The target was a 3-hydroxyacyl-CoA dehydrogenase NAD-binding domain-containing protein from Actinomycetes.

Target sequence: MKVSVIGCGYLGAVHAAAMASLGHEVVGVDVDEAKISALREGRPPFFEPGLADLLLEAQDKGSLDFTTDIADAADARVHFVCVG

Starting antibody Fv, numbered sequentially along each chain: VH: EVQLQQSGPVLVKPGASVKISCKASGYNFTNNAIHWVRQSNGKSLEWIGRIETDSDKTSYKHNFKDKASLTVDKSSSTAYMELHSLTSEDSAVYYCARQNLLYWGQGTTLTVSS VL: QAVVTQESALTTSPGETVTLTCRSSTGLMTNGHIINWVQEKPDHLFTGLIAGTSYRKPGVPARFSGSLIGDKAALTITGAQTEDEAIYFCALTTDEQTVFGGGTKLTVL

Folding the sequences together gives this model.
Amino acid sequence: MKVSVIGCGYLGAVHAAAMASLGHEVVGVDVDEAKISALREGRPPFFEPGLADLLLEAQDKGSLDFTTDIADAADARVHFVCVG
Amino acid sequence: EVQLQQSGPVLVKPGASVKISCKASGYNFTNNAIHWVRQSNGKSLEWIGRIETDSDKTSYKHNFKDKASLTVDKSSSTAYMELHSLTSEDSAVYYCARQNLLYWGQGTTLTVSS
Amino acid sequence: QAVVTQESALTTSPGETVTLTCRSSTGLMTNGHIINWVQEKPDHLFTGLIAGTSYRKPGVPARFSGSLIGDKAALTITGAQTEDEAIYFCALTTDEQTVFGGGTKLTVL
């Protein structure tokens, strides 16, 4: 199932990685270009044990994408809002 | 299968410009940055720069800011590096690599001869 | 400017375990940073092995593993094979740049 995660801070990024590892197709959206670039490369700007490896695996498999463009999430069936 | 296919070897005279291509396949091109790297005749690797393929945002190593220009064509999933004002010191093998450096192109040999 | 340091050369034998290390002058595991391991085989054949601490690219033999040991990133080959003779680079990527180490020439005799 395609899901989106809106807001890719600590909780959003962890949630996105977890949903992808469960087999969902996930798109993470955040307006912060530097944060999206860091998450795409598996170098999150915050610490969570094991998160970088999950991000790298999910993106390498194609089950997780990060974007600054909300339109890329338009076809998701469920939207998780993780903005604070 | 992820592939990065680079354009063929180039021989040019000093002062010329060249444009090297890197065609990507097997993955979502616009959500993966492309890095450019060179290796000069048995030396260590030098990072040249990176381009975010969706936004065209670029980052360059300081000494390459005036030497290299990175672009992408999203419709053909192709990244380009243009090298300017070439000298014999620019002779090297040039590589593209997908972000996190797991997948590399085959290299493009550039020879600048007087 | 970060400096990434690796052993220049290591020698091992088939069946032995060997560990290559990678150290950065600015630290390796700062938030927003990542290290990667890349193998160069003859005729300029580059392939990625490990991204981050330990994510192994699909298709890379399981004898290759990544870890952190103190302030160093480590690439361990458990049960080295003659085909593992190659040059191994580590790279540190930040928001601003990627910096490669000088590479470790691994000889398997």

All structures and effects on binding were computed rather than measured.

## Variant 1

Heavy-chain Asn100Thr with light-chain Met29Glu and His33Gln was predicted to improve binding. In CDR-H3, Asn100 had rested against target Leu56; threonine kept that contact and added packing on target Glu41, perhaps because its compact, branched side chain fitted between them. The light-chain positions made little or no contact, but their contribution could not be excluded. This variant became the parent.

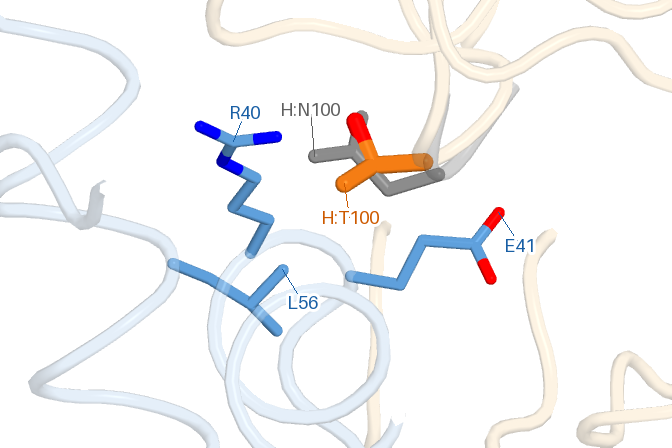
Heavy-chain Asn100Thr beside target Arg40, Glu41 and Leu56, with the old side chain gray, the new one orange and target residues blue. Each close-up shows one of several predicted models, with close polar atoms joined by dashes; the description keeps to bonds found in a majority of the models.

## Variant 2

The calculation disfavored heavy-chain Leu102Val and Tyr103Arg with light-chain Thr94Gln. Heavy-chain Tyr103 had packed against target Asp60 and hydrogen-bonded to it. Arginine, despite its complementary charge, made no lasting contact, and the other substitutions removed marginal ones. Light-chain Lys57 replaced heavy-chain Arg98 as the salt-bridge partner of Asp60, evidently without making up the loss. The parent was kept.

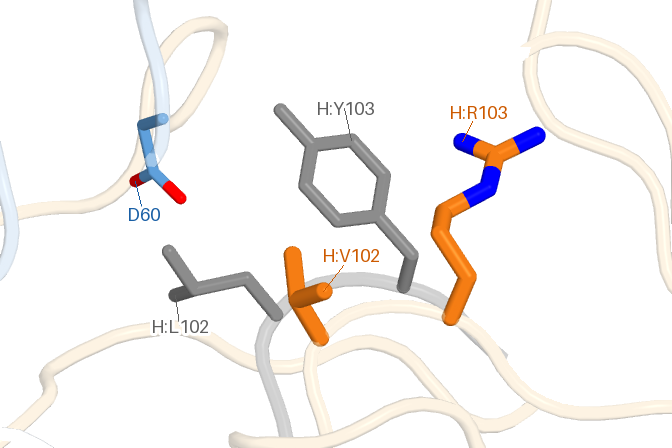
Heavy-chain Tyr103Arg and Leu102Val near target Asp60.

## Variant 3

Heavy-chain Thr30Ser and Thr100Leu were predicted to impair binding severely. Both positions kept their contacts, with Leu100 still against target Glu41 and Leu56, although heavy-chain Arg98 lost its salt bridge to target Asp60. Leucine may have been too bulky, but the contacts did not explain so large an effect.

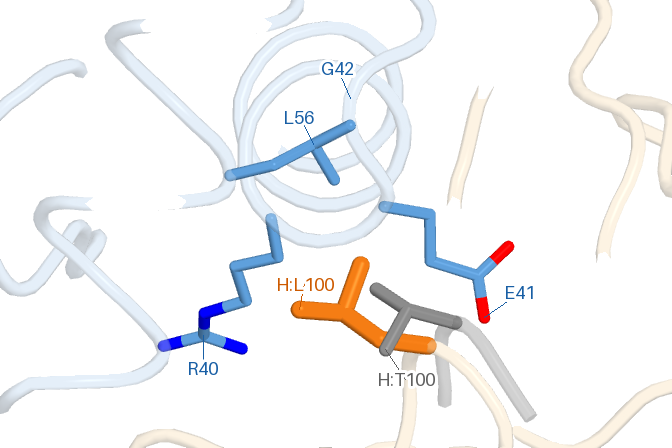
Heavy-chain Thr100Leu with target Arg40, Glu41, Gly42 and Leu56.

## Variant 4

Heavy-chain Thr30Asp with light-chain Asn31Lys left predicted binding essentially unchanged. In CDR-L1, lysine lay against target Pro45, Phe46 and Phe47 as asparagine had, suggesting some latitude in the side chain covering this hydrophobic loop. Heavy-chain position 30 gave up only a glancing contact with target Arg40. Neither substitution was retained.

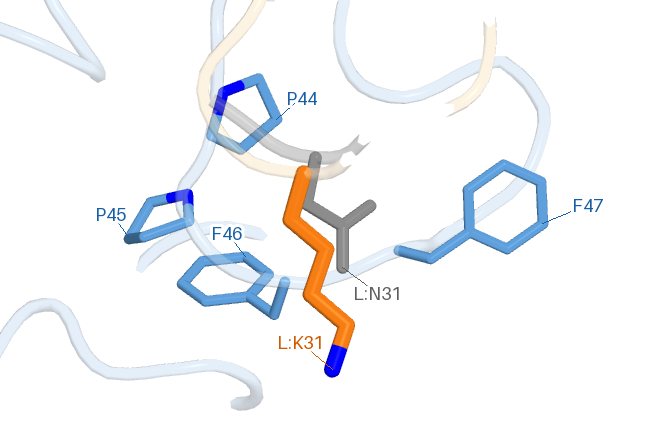
Light-chain Asn31Lys beside target Pro44, Pro45, Phe46 and Phe47.

## Variant 5

Heavy-chain His35Phe and Ser55Asp, combined with light-chain Ile34Asn, were strongly disfavored. Phenylalanine could not reproduce the histidine's hydrogen bond to target Glu41, and Asp55 brought a negative charge close to target Glu33. Light-chain Ile34 had packed on target Gly42, Arg43 and Leu56, whereas the polar asparagine reached only Arg43. Any of these changes could have contributed.

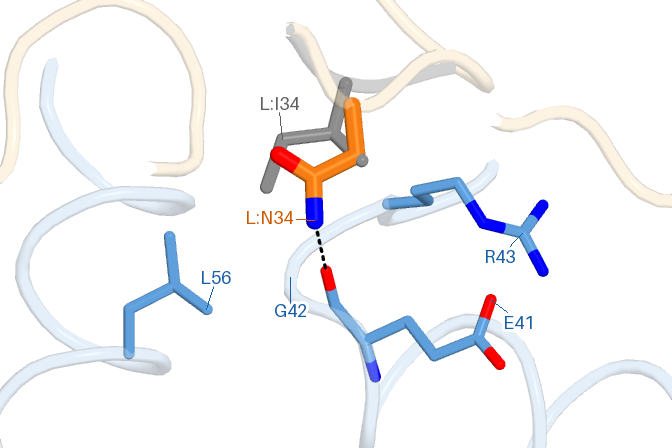
Light-chain Ile34Asn with target Glu41, Gly42, Arg43 and Leu56.

## Variant 6

Pairing light-chain Ile34Asn with heavy-chain Tyr103Phe was predicted to impair binding greatly. Asn34 formed a hydrogen bond to the backbone of target Glu41 but again lost the packing on Gly42 and Leu56. Phe103, lacking the tyrosine hydroxyl, lost the hydrogen bond to target Asp60 and only grazed it. One new polar contact apparently could not offset these losses.

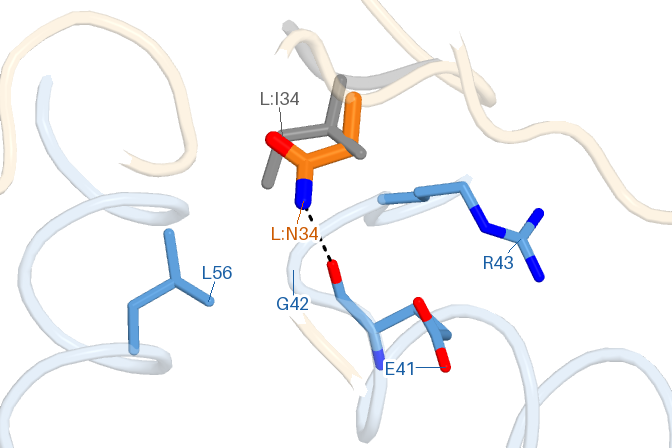
Light-chain Ile34Asn and the surrounding target Glu41, Gly42, Arg43 and Leu56.

## Variant 7

The calculation found little difference with heavy-chain Ser55Ala and light-chain Tyr55Trp. In CDR-L2, tryptophan preserved the tyrosine's packing on target Leu56, Glu57 and Asp60, extended it to Asp53, and hydrogen-bonded to Glu57 instead of Asp60. Either aromatic donor therefore seemed to suit this acidic helix. Heavy-chain Ala55 only brushed target Glu33. The salt bridge from heavy-chain Arg98 disappeared here too, suggesting that it was dispensable. The parent stood.

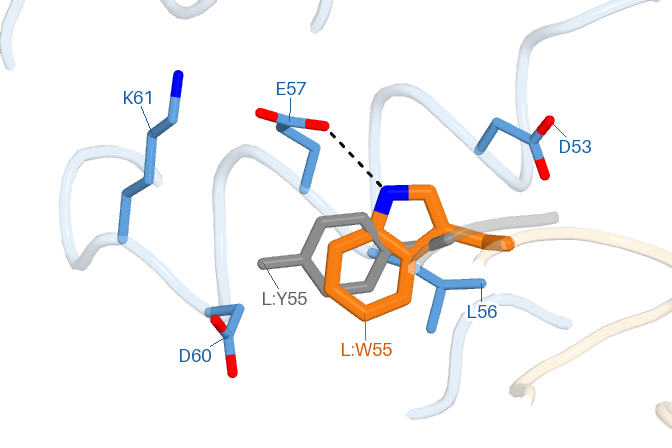
Light-chain Tyr55Trp against target Asp53, Leu56, Glu57, Asp60 and Lys61.

## Variant 8

Heavy-chain Ser55Arg with light-chain Asp95Glu was favored by the calculation. In CDR-H2, serine had made no stable contact, whereas the long, cationic arginine packed on target Glu33 and formed a salt bridge with it. In CDR-L3, glutamate preserved the aspartate's salt bridge to target Arg43. The new ion pair was the likelier source of the gain, though it was not tested alone. Both substitutions passed into the new parent.

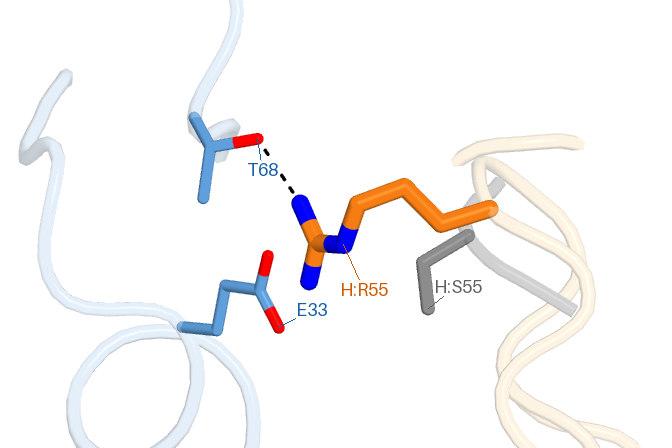
Heavy-chain Ser55Arg near target Glu33 and Thr68.

## Variant 9

A large loss of binding was predicted for heavy-chain Asn31Ser and Arg50Gly with light-chain Glu95Thr. Gly50 abolished a salt bridge to target Glu41, and Thr95 abolished the one to target Arg43. Ser31 kept a backbone hydrogen bond to target Arg40 and touched Asp65, but lost the asparagine's side-chain hold on Arg40. Removing heavy-chain Arg50 also ended its like-charge approach to Arg43, but any relief appeared to be outweighed.

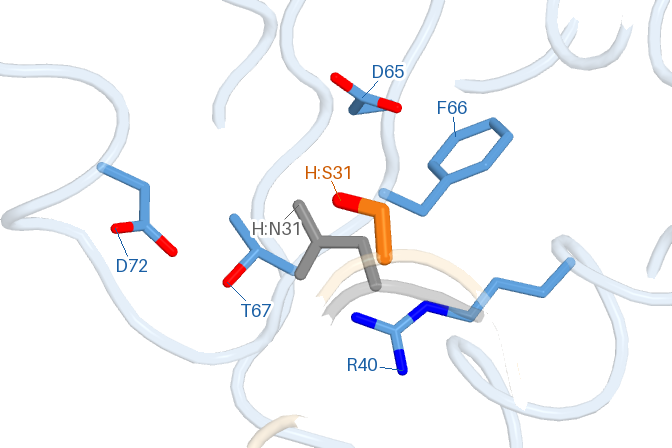
Heavy-chain Asn31Ser with target Arg40, Asp65, Phe66, Thr67 and Asp72.

## Variant 10

Heavy-chain Glu52Tyr and light-chain Ile34Phe were strongly disfavored together. Tyr52 packed on target Ser37 and hydrogen-bonded to Glu41, but gave up the glutamate's hydrogen bond to Ser37 and salt bridge to Arg40. Heavy-chain His35 also lost its bond to Glu41. Phe34, like asparagine before it, packed only on target Arg43, suggesting that this site depended on shape as well as hydrophobicity.

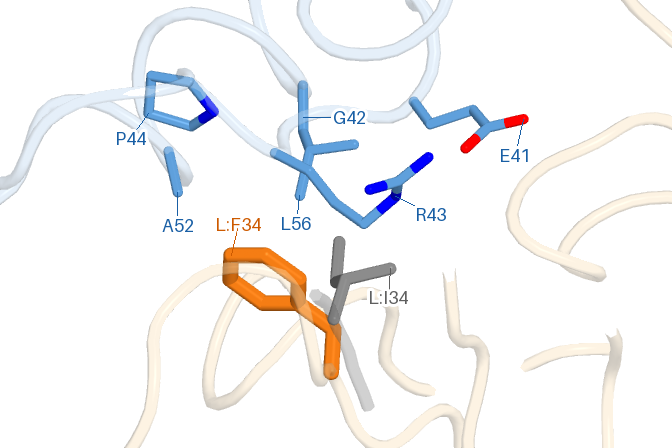
Light-chain Ile34Phe among target Glu41, Gly42, Arg43, Pro44, Ala52 and Leu56.

## Variant 11

Light-chain Lys57Tyr and Thr94Asp were predicted to impair binding. Both positions stayed peripheral, near target Asp60 and Arg43 respectively, and the new aspartate formed no salt bridge. The effect may have been indirect, since heavy-chain Tyr103 lost its hold on Asp60 and heavy-chain Asn28 its hydrogen bond to target Asp65.

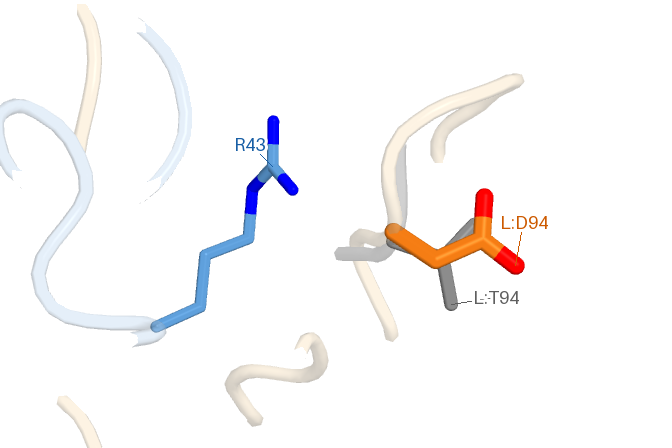
Light-chain Thr94Asp near target Arg43.

## Variant 12

The calculation disfavored heavy-chain Gln99Ala with Tyr103Leu. In CDR-H3, Gln99 had hydrogen-bonded to the backbone of target Arg40 and packed on both Arg40 and Glu41; the short alanine retained only the Glu41 contact. Leu103, with neither ring nor hydroxyl, no longer engaged target Asp60.

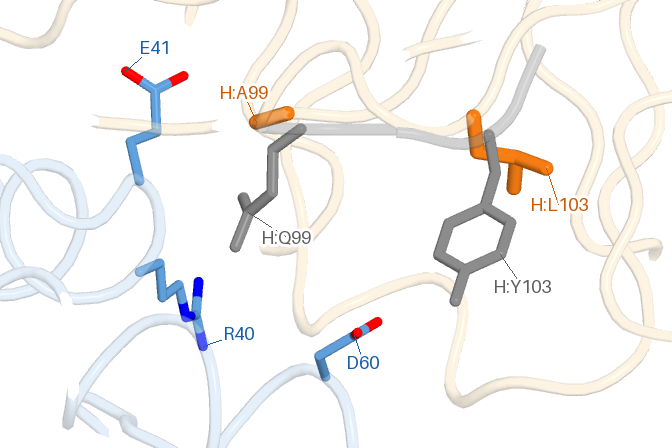
Heavy-chain Gln99Ala and Tyr103Leu with target Arg40, Glu41 and Asp60.

## Variant 13

Heavy-chain Ala33Pro and Gln99Leu with light-chain Leu28Phe had no appreciable effect on predicted binding. Leu99 left target Arg40 and Glu41 to pack on Leu56 and Asp60, while Pro33 made a new contact with Glu41. Light-chain position 28 remained off the interface. Fresh packing may thus have compensated for the glutamine's lost hydrogen bond. The parent was not replaced.

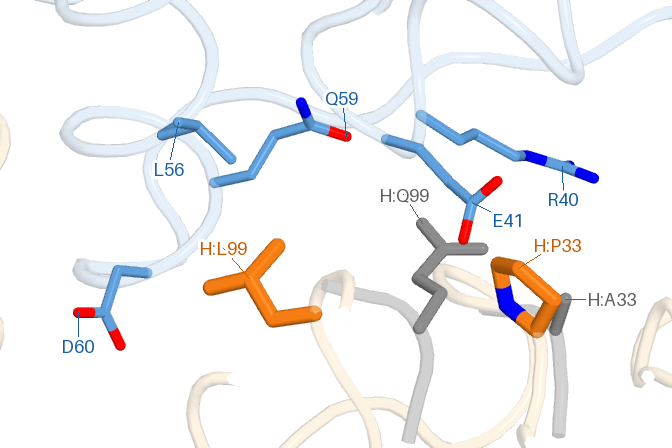
Heavy-chain Gln99Leu and Ala33Pro with target Arg40, Glu41, Leu56, Gln59 and Asp60.

## Variant 14

Heavy-chain Asn28Tyr, Gln99Pro and Tyr103Lys were predicted to impair binding sharply. Tyr28 lost the hydrogen bond to target Asp65, and Pro99, unable to donate a hydrogen bond, kept only the packing on target Glu41. Lys103 failed to engage target Asp60, as arginine had, so positive charge alone seemed insufficient there.

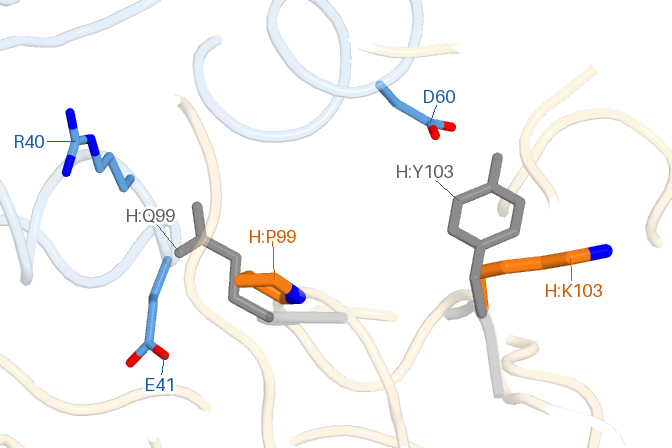
Heavy-chain Gln99Pro and Tyr103Lys with target Arg40, Glu41 and Asp60.

## Variant 15

Heavy-chain Gln99His with light-chain Thr94Tyr was disfavored. Histidine only skimmed target Arg40 and Gln59, and heavy-chain Asn31 also lost its hold on Arg40. Light-chain Tyr94 gained packing on target Arg43, and other contacts formed elsewhere, but these apparently did not repay the losses around Arg40.

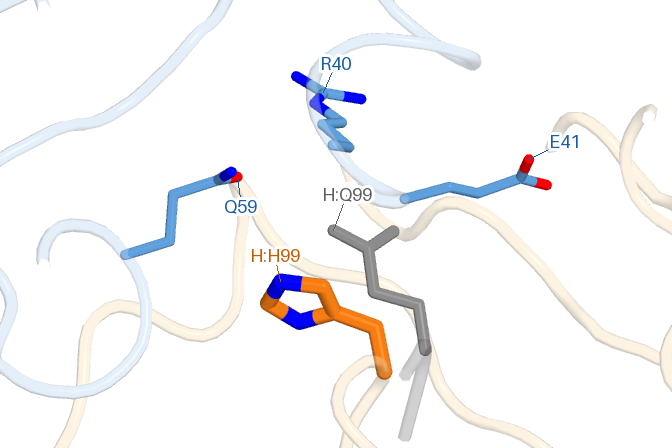
Heavy-chain Gln99His near target Arg40, Glu41 and Gln59.

## Variant 16

For heavy-chain Tyr103Trp with light-chain Gly32Ala and Thr94Ser, the calculation predicted much weaker binding. Trp103 still hydrogen-bonded to target Asp60 but no longer packed on it. In CDR-L1, Ala32 exchanged the glycine's backbone hydrogen bond with target Pro44 for one to Arg43, possibly because its methyl group shifted the loop. Ser94 remained marginal. Further away, heavy-chain His35 and Glu52 lost their bonds to target Glu41 and Arg40, respectively.

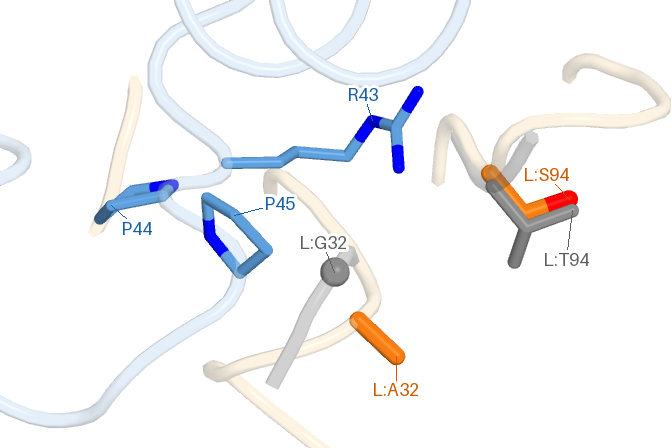
Light-chain Gly32Ala and Thr94Ser beside target Arg43, Pro44 and Pro45.

## The resulting design

Variant 8 was the best overall, with a confidently modelled interface and better predicted binding than the starting antibody. It carried heavy-chain Ser55Arg and Asn100Thr and light-chain Met29Glu, His33Gln and Asp95Glu.

Final sequence: VH: EVQLQQSGPVLVKPGASVKISCKASGYNFTNNAIHWVRQSNGKSLEWIGRIETDRDKTSYKHNFKDKASLTVDKSSSTAYMELHSLTSEDSAVYYCARQTLLYWGQGTTLTVSS VL: QAVVTQESALTTSPGETVTLTCRSSTGLETNGQIINWVQEKPDHLFTGLIAGTSYRKPGVPARFSGSLIGDKAALTITGAQTEDEAIYFCALTTEEQTVFGGGTKLTVL

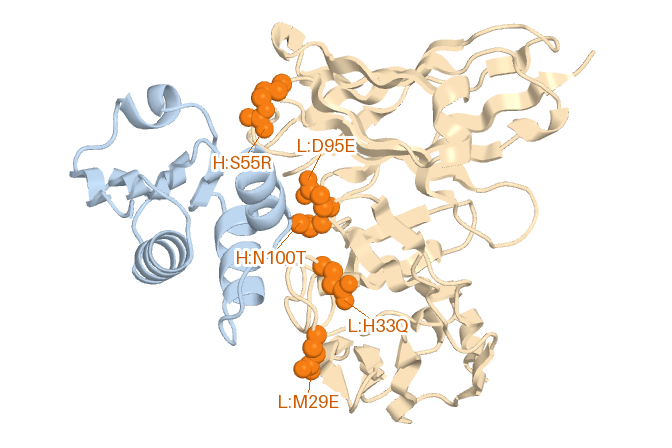
The final complex, with the target pale blue, the binder pale orange and side chains that differ from the start as orange spheres.

## What the predictions favored

Because substitutions were always combined, preferences at single positions remained inferences. The predictions favored complementary charges along the target surface from Glu33 to Arg43: heavy-chain Arg55 for Glu33, heavy-chain Glu52 and Asp54 for Arg40, heavy-chain Arg50 for Glu41, and an acid at light-chain 95 for Arg43. Heavy-chain Asn31, His35 and Gln99 added hydrogen bonds to Arg40 and Glu41, although Gln99Leu was tolerated alongside Ala33Pro.

Around target Leu56, the preferred side chains were compact and branched, namely heavy-chain Thr100 and light-chain Ile34. The acidic helix bearing Asp60 suited aromatic hydrogen-bond donors, with tyrosine at heavy-chain 103 and tyrosine or tryptophan at light-chain 55. The loop from Pro44 to Phe47 was best met by light-chain Gly32, with either asparagine or lysine preceding it.

The calculation disfavored variants that removed the salt bridges to Arg40, Glu41 or Arg43, placed an acid beside Glu33, put leucine at heavy-chain 100, or replaced heavy-chain Tyr103 or light-chain Ile34 or Gly32.